# Side-chain replacements in a minibinder modelled against Salinibacter FlgN

Target, the FlgN protein from Salinibacter: MTMSFKRLTPVTDKLVETLSEKADAFEKLESLFEQQLDALRNGETDALGPLATEAQDCTDTIDDLRQTYQRQARLLIRMLELEEDDPSLETLIEVLEQRAPSAEASTRLAEARAAVLERAESAQRTNDTLQFALEYAAGLNHELLAAVQQAAVDTDRRTYTADGTAESGGGEHSLVNTVG

Starting design, a 76-residue minibinder: SEFEELVRLAEKAFPNDKEMQKILKEFFEKLLPFMSKEEIEKIKSQLRKKALSGSILEQQKEYSKNYLNGDAKELS

The two are predicted to dock like this:
């Protein structure tokens, strides 16, 4: 038992590190979502693209950290000789609480788990707000249609005044029923 | 060419609306030679804005799906 738990410390240290990095990545991701919201509110369309790229890179980092966590968790599962195929992090912490000679590893993992959950839930709430804002912006398709229709009208006017014989019917189009 | 760029932008702005893509393509085929540079750039700006907002919305939906199916389950 004691020899087994000395071998666990490097694995639990790596898990805590991975979870801490995930919490930081979720915090950065939430900040990027908030900046996208601010750009939408201020009409700063040029800022949205670069922010979206940074957010995708951050999401890719979180995905990589998820895979790293999974490898580390599988090793811990084997060392603890658990039969459960895919226990949650909460389950792993409970097993460590029951079997380890001290509470250090389980306490550090519980604190890291709580930090990731807090940051991830906050990022998700901000994402929900951003989705709503984007759906509202996308619902303004009629302004695009109005711009296209105005250009068609203006083009027809130029064609009429320049020649009067231009193909006058070809310039006017109704786009009223194009997007919801 | 300007036409090819406008069609590409329309496809990005309305990726799931083939009828809108067709309407815009026909509009550009007929009227592009008669449009001012300012009119063309205004339409391009609106198409890019529409495409960007839609792309970001899809990104956000994918993030939520991956979070619910992955991290939320693992951390429970």
């Amino acid at each position: 038992m004691t020899m087994s738990f000395k071998r666990l410390t490097p694995v639990t240290d790596k898990l805590v590190e991975t979870l801490s990095e995930k919490a930081d990545a979720f915090e950065k991701l939430e900040s990027l979502f908030e900046q996208q919201l601010d750009a939408l509110r201020n009409g700063e369309t040029d800022a949205l693209g670069p922010l979206a790229t940074e957010a995708q890179d951050c999401t890719d980092t979180i995905d990589d950290l998820r895979q790293t966590y999974q490898r580390q968790a599988r090793l811990l599962i084997r060392m603890l000789e658990l039969e459960e195929d895919d226990p949650s992090l909460e389950t792993l912490i409970e097993v460590l609480e029951q079997r380890a000679p001290s509470a250090e590893a389980s306490t550090r993992l519980a604190e890291a788990r709580a930090a990731v959950l807090e940051r991830a839930e906050s990022a998700q709430r901000t994402n929900d707000t951003l989705q709503f804002a984007l759906e509202y912006a996308a619902g303004l398709n009629h302004e695009l249609l109005a711009a296209v229709q105005q250009a068609a009208v203006d083009t027809d006017r130029r064609t009429y005044t320049a020649d009067g014989t231009a193909e006058s019917g070809g310039g006017e189009h109704s786009l009223v029923n194009t997007v919801g | 060419s300007e036409f090819e760029e406008l069609v590409r932008l329309a496809e990005k702005a309305f990726p799931n609306d083939k009828e809108m893509q067709k309407i815009l393509k026909e509009f550009f085929e007929k009227l592009l030679p008669f449009m001012s540079k300012e009119e063309i750039e205004k339409i391009k700006s609106q198409l890019r804005k529409k495409a960007l907002s839609g792309s970001i919305l899809e990104q956000q939906k994918e993030y939520s799906k991956n979070y619910l199916n992955g991290d939320a389950k693992e951390l429970s």

The site lay mainly along the target's helices, where nonpolar residues such as F26, F33, L134, L144 and V148 were interspersed with polar and charged ones, including K22, R66, N127, Q131 and R158. The binder's long helix 3 supplied most of the contacts, while its helix 2 met the target around V148, A152 and T155.

All structures, and all gains, losses and neutral effects, were computed rather than measured. Each variant was made from the running best, initially the starting design, and compared with it.

## The C-terminal half of helix 3

When Q60H was applied to the binder, predicted binding went down. Binder Q60 had rested against target F33, N127, L130 and Q131, with a backbone hydrogen bond to Q131. The histidine variant could not be placed reliably on the target, so its contacts were unknown. A short, rigid imidazole may have fitted this partly polar pocket less well than the flexible glutamine, which was retained.

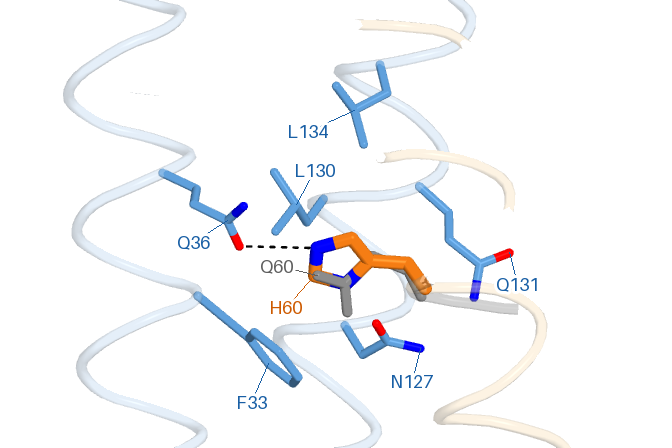
Q60H, with the old side chain in gray, the new one in orange and target residues, including F33, N127, L130 and Q131, in blue. These views use one predicted model apiece and draw its polar contacts as dashes; only those that persist from model to model count as bonds in the text.

Carrying D17L and K61T, the binder formed an interaction predicted to be weaker than that of the running best. Binder D17, in a loop, had made no consistent contact with the target, and K61, in helix 3, had only grazed target Q131 and E135. No dependable arrangement of the new complex emerged. The sparse original contacts did not explain the loss, which could not be assigned to either replacement, and both were dropped.

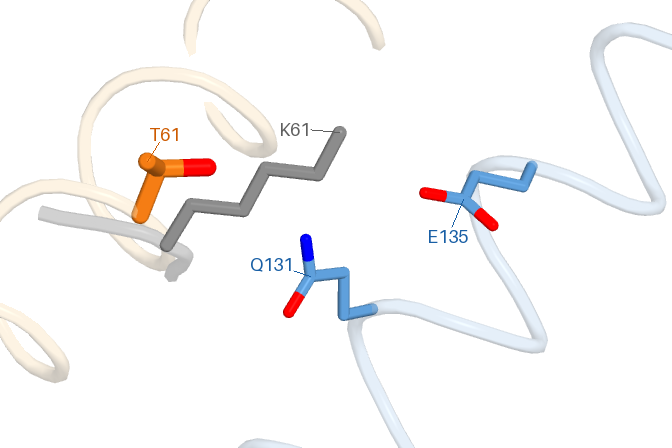
K61T beside target Q131 and E135.

The computed estimate was that Y67L weakened binding. In the starting design, the binder's tyrosine lay against target A120 and Q124. Leucine is shorter and lacks the broad aromatic face, so it may have covered that patch poorly, although the variant's position on the target was too uncertain to show this. Tyrosine was kept.

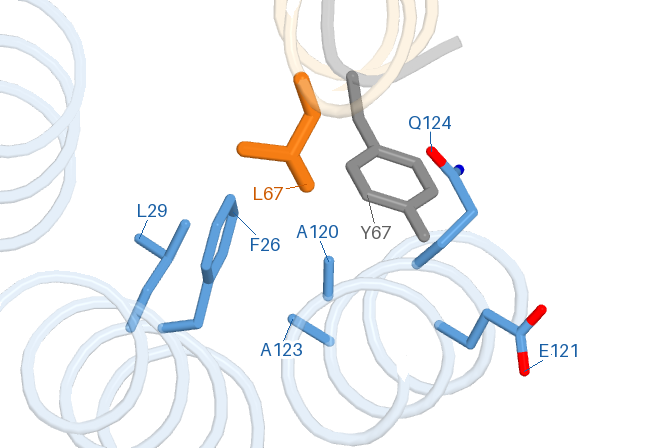
Y67L among target residues including F26, L29, A120 and Q124.

The binder was altered by Y63L, and its modelled grip on the target was thereby loosened. Binder Y63 had nestled among target F26, L29, F33 and N127, a largely hydrophobic cluster well suited to an aromatic ring. The leucine variant yielded no trustworthy bound structure. A reasonable inference was that size or ring shape mattered here in addition to hydrophobicity, and the replacement was set aside.

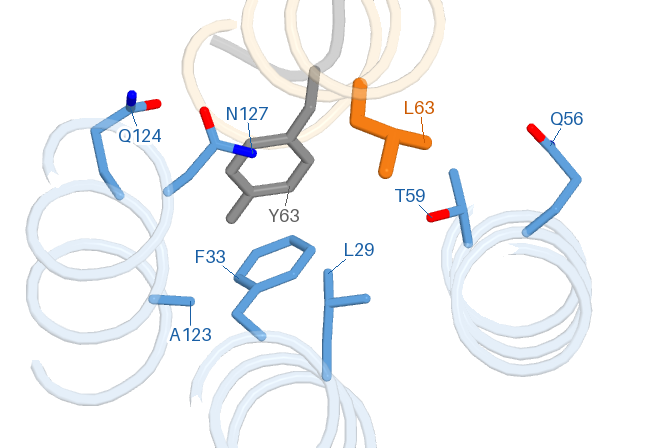
Y63L with nearby target residues, including L29, F33 and N127.

The D71L variant was assessed next, and its predicted binding was far weaker than that of the running best. Binder D71 had formed salt bridges with target K22 and R66 while touching F26. Leucine cannot pair with either positive charge, which probably accounted for the large loss, though its own contacts could not be established. The starting design remained the running best.

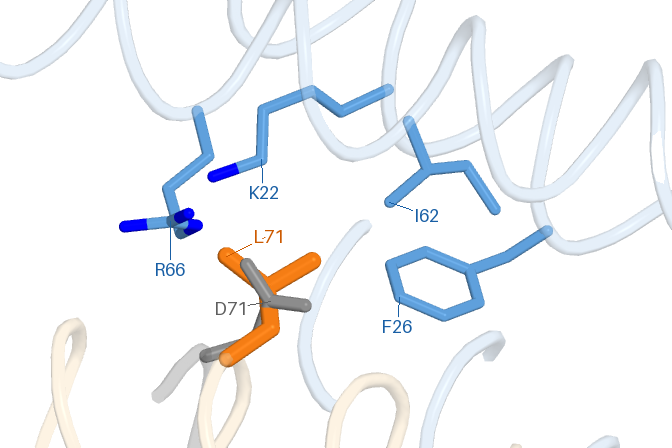
D71L with target K22, F26, I62 and R66.

## Along helix 3 and an outlying loop

According to the model, S53I probably boosted affinity for the target by a large margin. Binder S53, midway along helix 3, had scarcely reached target L134 and A137, whereas isoleucine packed against both and against A138. Alanines leave room on a helix surface, and a branched hydrocarbon appeared to fill this nonpolar space much better than a small hydroxyl group.

Contacts also shifted elsewhere. Binder Q60 exchanged its packing against target N127 for a backbone hydrogen bond, and binder Y63 left target L29 to touch A55 and hydrogen-bond to the backbone of Q56. Binder I23 lost contact with target L175. The S53I variant became the running best.

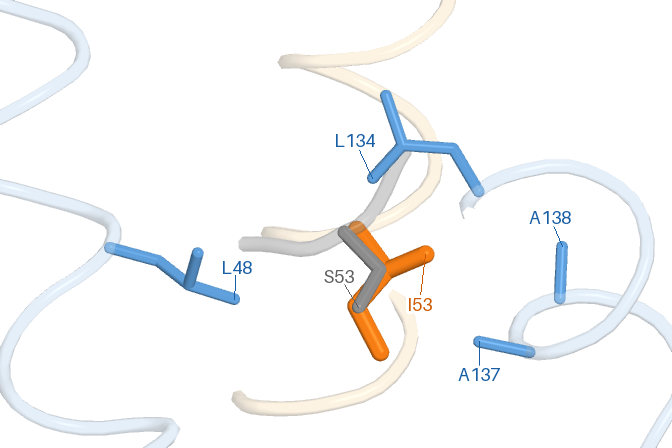
S53I with target L48, L134, A137 and A138.

With E39R applied near the start of helix 3, computed binding fell. Binder E39 had touched target A151 and formed a salt bridge with R158, while lying close to the like-charged D154. Arginine paired with target D154 instead and lay against Q150 and A151, and binder L31 gained contact with target T155. The original pairing was apparently worth more, perhaps because the reversal also brought a positive charge near target R158. Glutamate stayed.

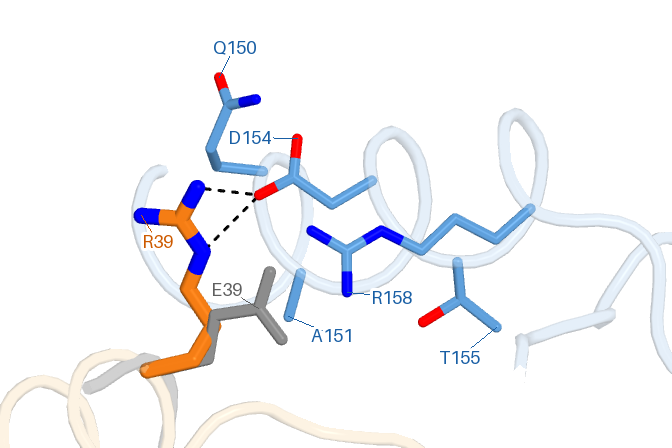
E39R with target Q150, A151, D154, T155 and R158.

Carrying Q60Y, the binder formed a modelled interaction that roughly matched that of the running best. Tyrosine preserved the packing against target F33 and L130 and the backbone hydrogen bonds to N127 and Q131. It gave up a further hydrogen bond to N127 and the packing against Q131, but reached target Q36, A55 and L134, while binder K61 gained a salt bridge with target E135.

These gains and losses may have cancelled. The pocket could thus accommodate a ring, so rigidity alone seemed insufficient to explain the histidine result, although that variant had lacked S53I. Q60Y was not carried forward.

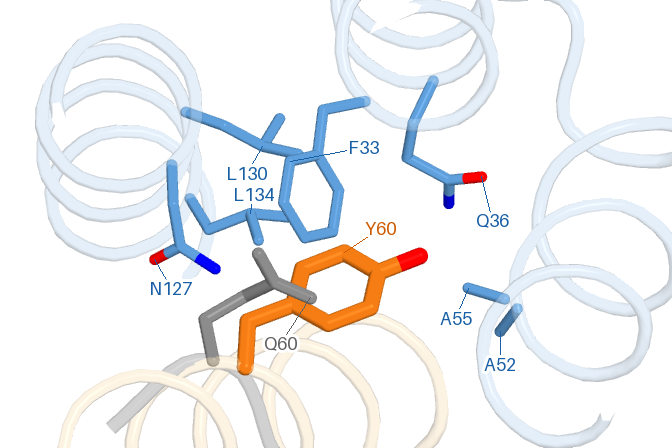
Q60Y among target residues including F33, Q36, A55, L130 and L134.

The prediction for K42R was that it left binding essentially unchanged. Both lysine and arginine at this position, early in helix 3, leaned on target A147 and formed no salt bridge. With charge and contact preserved, there seemed little to distinguish them, and lysine was retained.

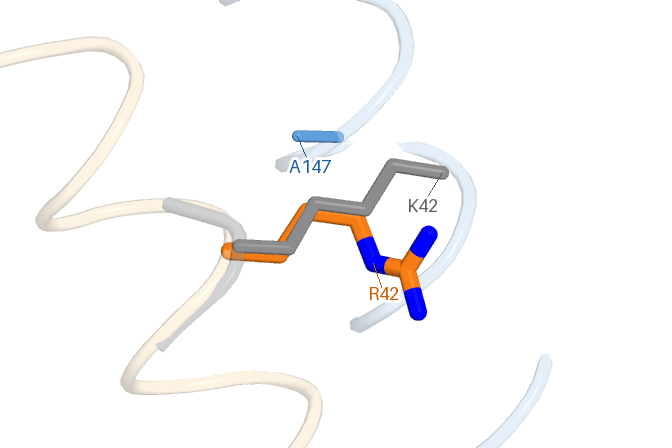
K42R beside target A147.

Altering the binder by Q59Y loosened its predicted hold on the target. Binder Q59 had only brushed target A52 and Q56, whereas tyrosine packed against Q56 and T59 and hydrogen-bonded to T59. However, binder Y63 lost its packing against target A55 and its bond to the Q56 backbone, meeting L29 and N127 instead. Binder Q60 lost its backbone hydrogen bond to target N127, and binder Y67 gained contact with target A120.

Several shifts that had accompanied S53I were therefore reversed, suggesting that the new ring competed with binder Y63 for the same surface. The replacement was dropped.

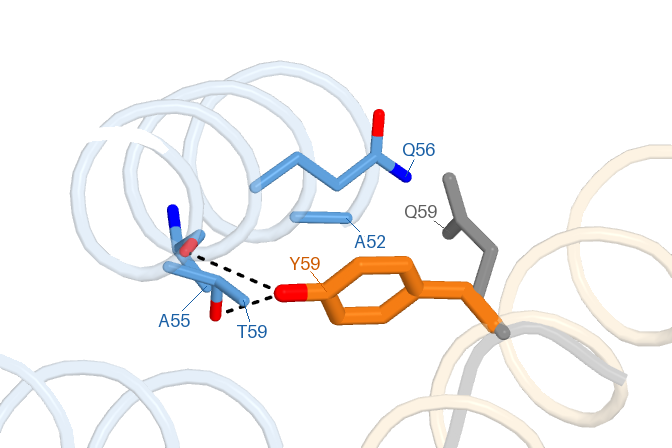
Q59Y with target A52, A55, Q56 and T59.

For the variant combining F14Y and Y63A, computed binding was far weaker than that of the running best. At binder loop position 14, tyrosine kept the contacts with target N141 and L144 and added a hydrogen bond to N141. Binder Y63 had packed against target F33, A55, Q56 and T59 and hydrogen-bonded to Q56, but alanine made only glancing contact with target T59 and N127. Binder K50 gained contact with target A138.

Removal of the ring at position 63 was the likelier cause, in keeping with Y63L, although neither replacement was tested alone. Neither was kept.

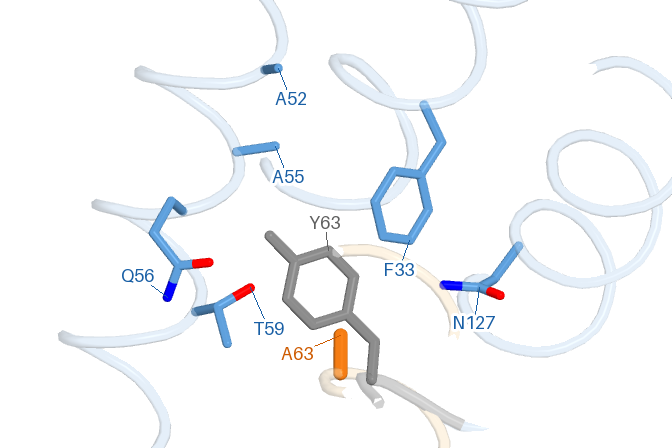
Y63A among target residues including F33, A55, Q56 and T59.

## Helices 2 and 3 across the site

In the model, L31R probably raised affinity for the target. Binder L31, in helix 2, had touched only target A152. Arginine maintained that contact, hydrogen-bonded to the A152 backbone and to T155, and formed a salt bridge with target D156. Nearby, binder F27 gained packing against target A151 and A152, and binder M35 against target T155.

Arginine seemed suited to this boundary between nonpolar and acidic surface, since its aliphatic stem can pack while its charged tip reaches polar partners. L31R joined S53I in the running best.

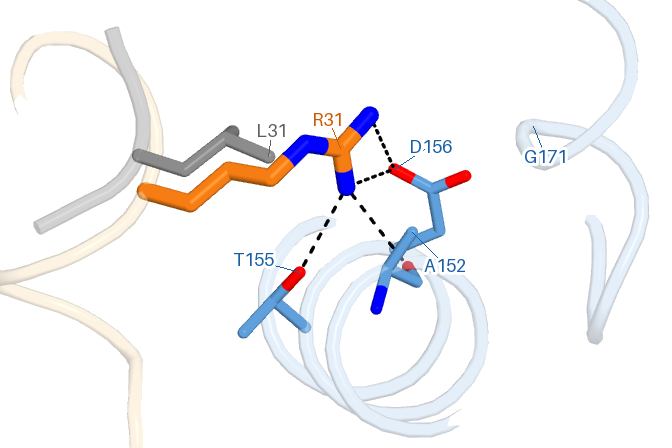
L31R with target A152, T155, D156 and G171.

When K50N was introduced into helix 3, predicted binding declined. Binder K50 had hydrogen-bonded to target N141 and the backbone of A138, both of which asparagine hardly reached. The salt bridge between binder K49 and target E143 also disappeared. Asparagine can donate hydrogen bonds, but it was presumably too short to do so here, and lysine was kept.

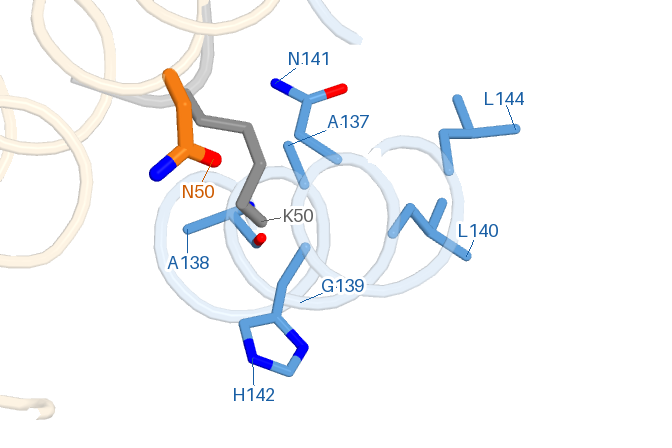
K50N among target residues including A137, A138, N141 and L144.

Carrying Y67L, now alongside S53I and L31R, the binder formed an interaction predicted to be on par with that of the running best. By this stage binder Y67 lay against target T59 and D63, rather than A120 and Q124. Leucine packed against target T59 and I62 and made a backbone hydrogen bond to R66, while binder Q59 gained a hydrogen bond to the backbone of target A52.

The same replacement had been unfavorable in the starting design, which suggested that its cost depended on the surface that the residue faced. It was not adopted.

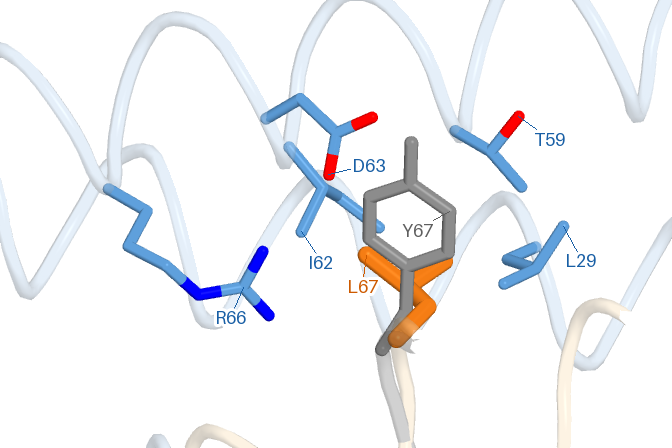
Y67L with target L29, T59, I62, D63 and R66.

Together, F34Y and G54L were estimated to strengthen binding. At binder position 34, in helix 2, tyrosine reproduced the packing of phenylalanine against target T155 and its backbone hydrogen bond to R158. Binder G54, in helix 3, had lacked a stable partner, whereas leucine settled against target A138. Binder R31 also gained packing against target T155.

Leucine may have extended the nonpolar patch beside binder I53, and it generally favors a helix more than glycine does, but the contributions of the two replacements were not separated. Both were carried forward.

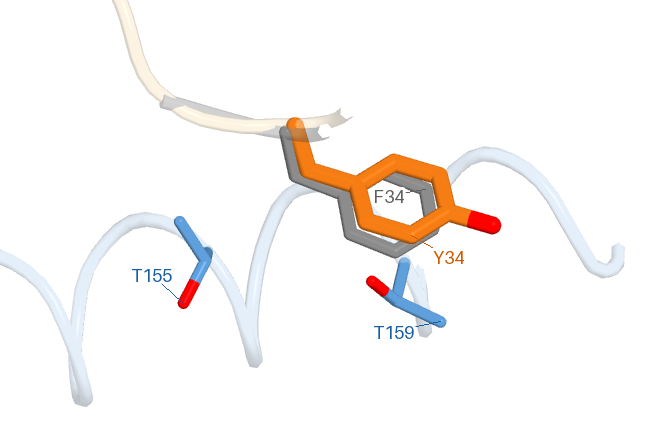
F34Y beside target T155 and T159.

## The interface as a whole

The best design overall carried L31R, F34Y, S53I and G54L. It was predicted to bind far better than the starting design, and its interface was modelled with confidence.

Final design: SEFEELVRLAEKAFPNDKEMQKILKEFFEKRLPYMSKEEIEKIKSQLRKKALILSILEQQKEYSKNYLNGDAKELS

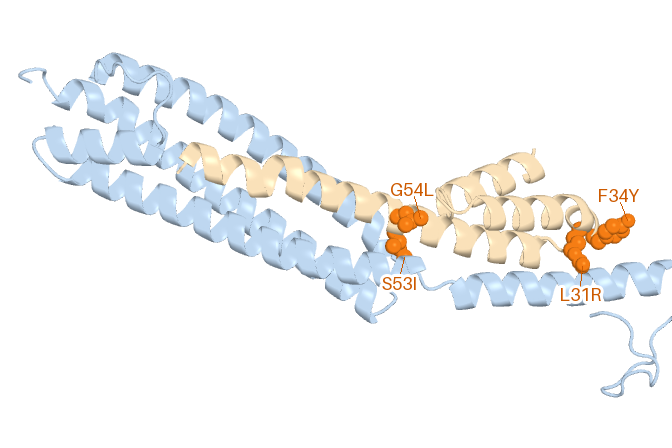
The whole final complex, with the target in pale blue, the binder in pale orange and the side chains that differ from the start as orange spheres.

The predictions favored a hydrophobic middle section of helix 3, with binder I53, L54, I56 and L57 covering the target around L48, L134, A137 and A138. The evidence was clearest for a bulky nonpolar residue at position 53, since L54 was favored only jointly with Y34. Farther along, they favored a large aromatic residue at binder position 63, near target F33, and an acidic one at 71, facing target K22. Toward the other end, they preferred binder lysine at 50 to reach target A138 and N141, glutamate at 39 to pair with target R158, and arginine at 31 to pair with target D156.

Binder position 42 accepted lysine or arginine, position 60 accepted glutamine or tyrosine, and position 67 tolerated leucine only in the later background. The predictions argued against shortening the side chains at 50 or 63, removing the charge at 71, reversing it at 39, or placing histidine at 60. They also disfavored tyrosine at 59, where added contacts appeared to come at the expense of neighboring ones.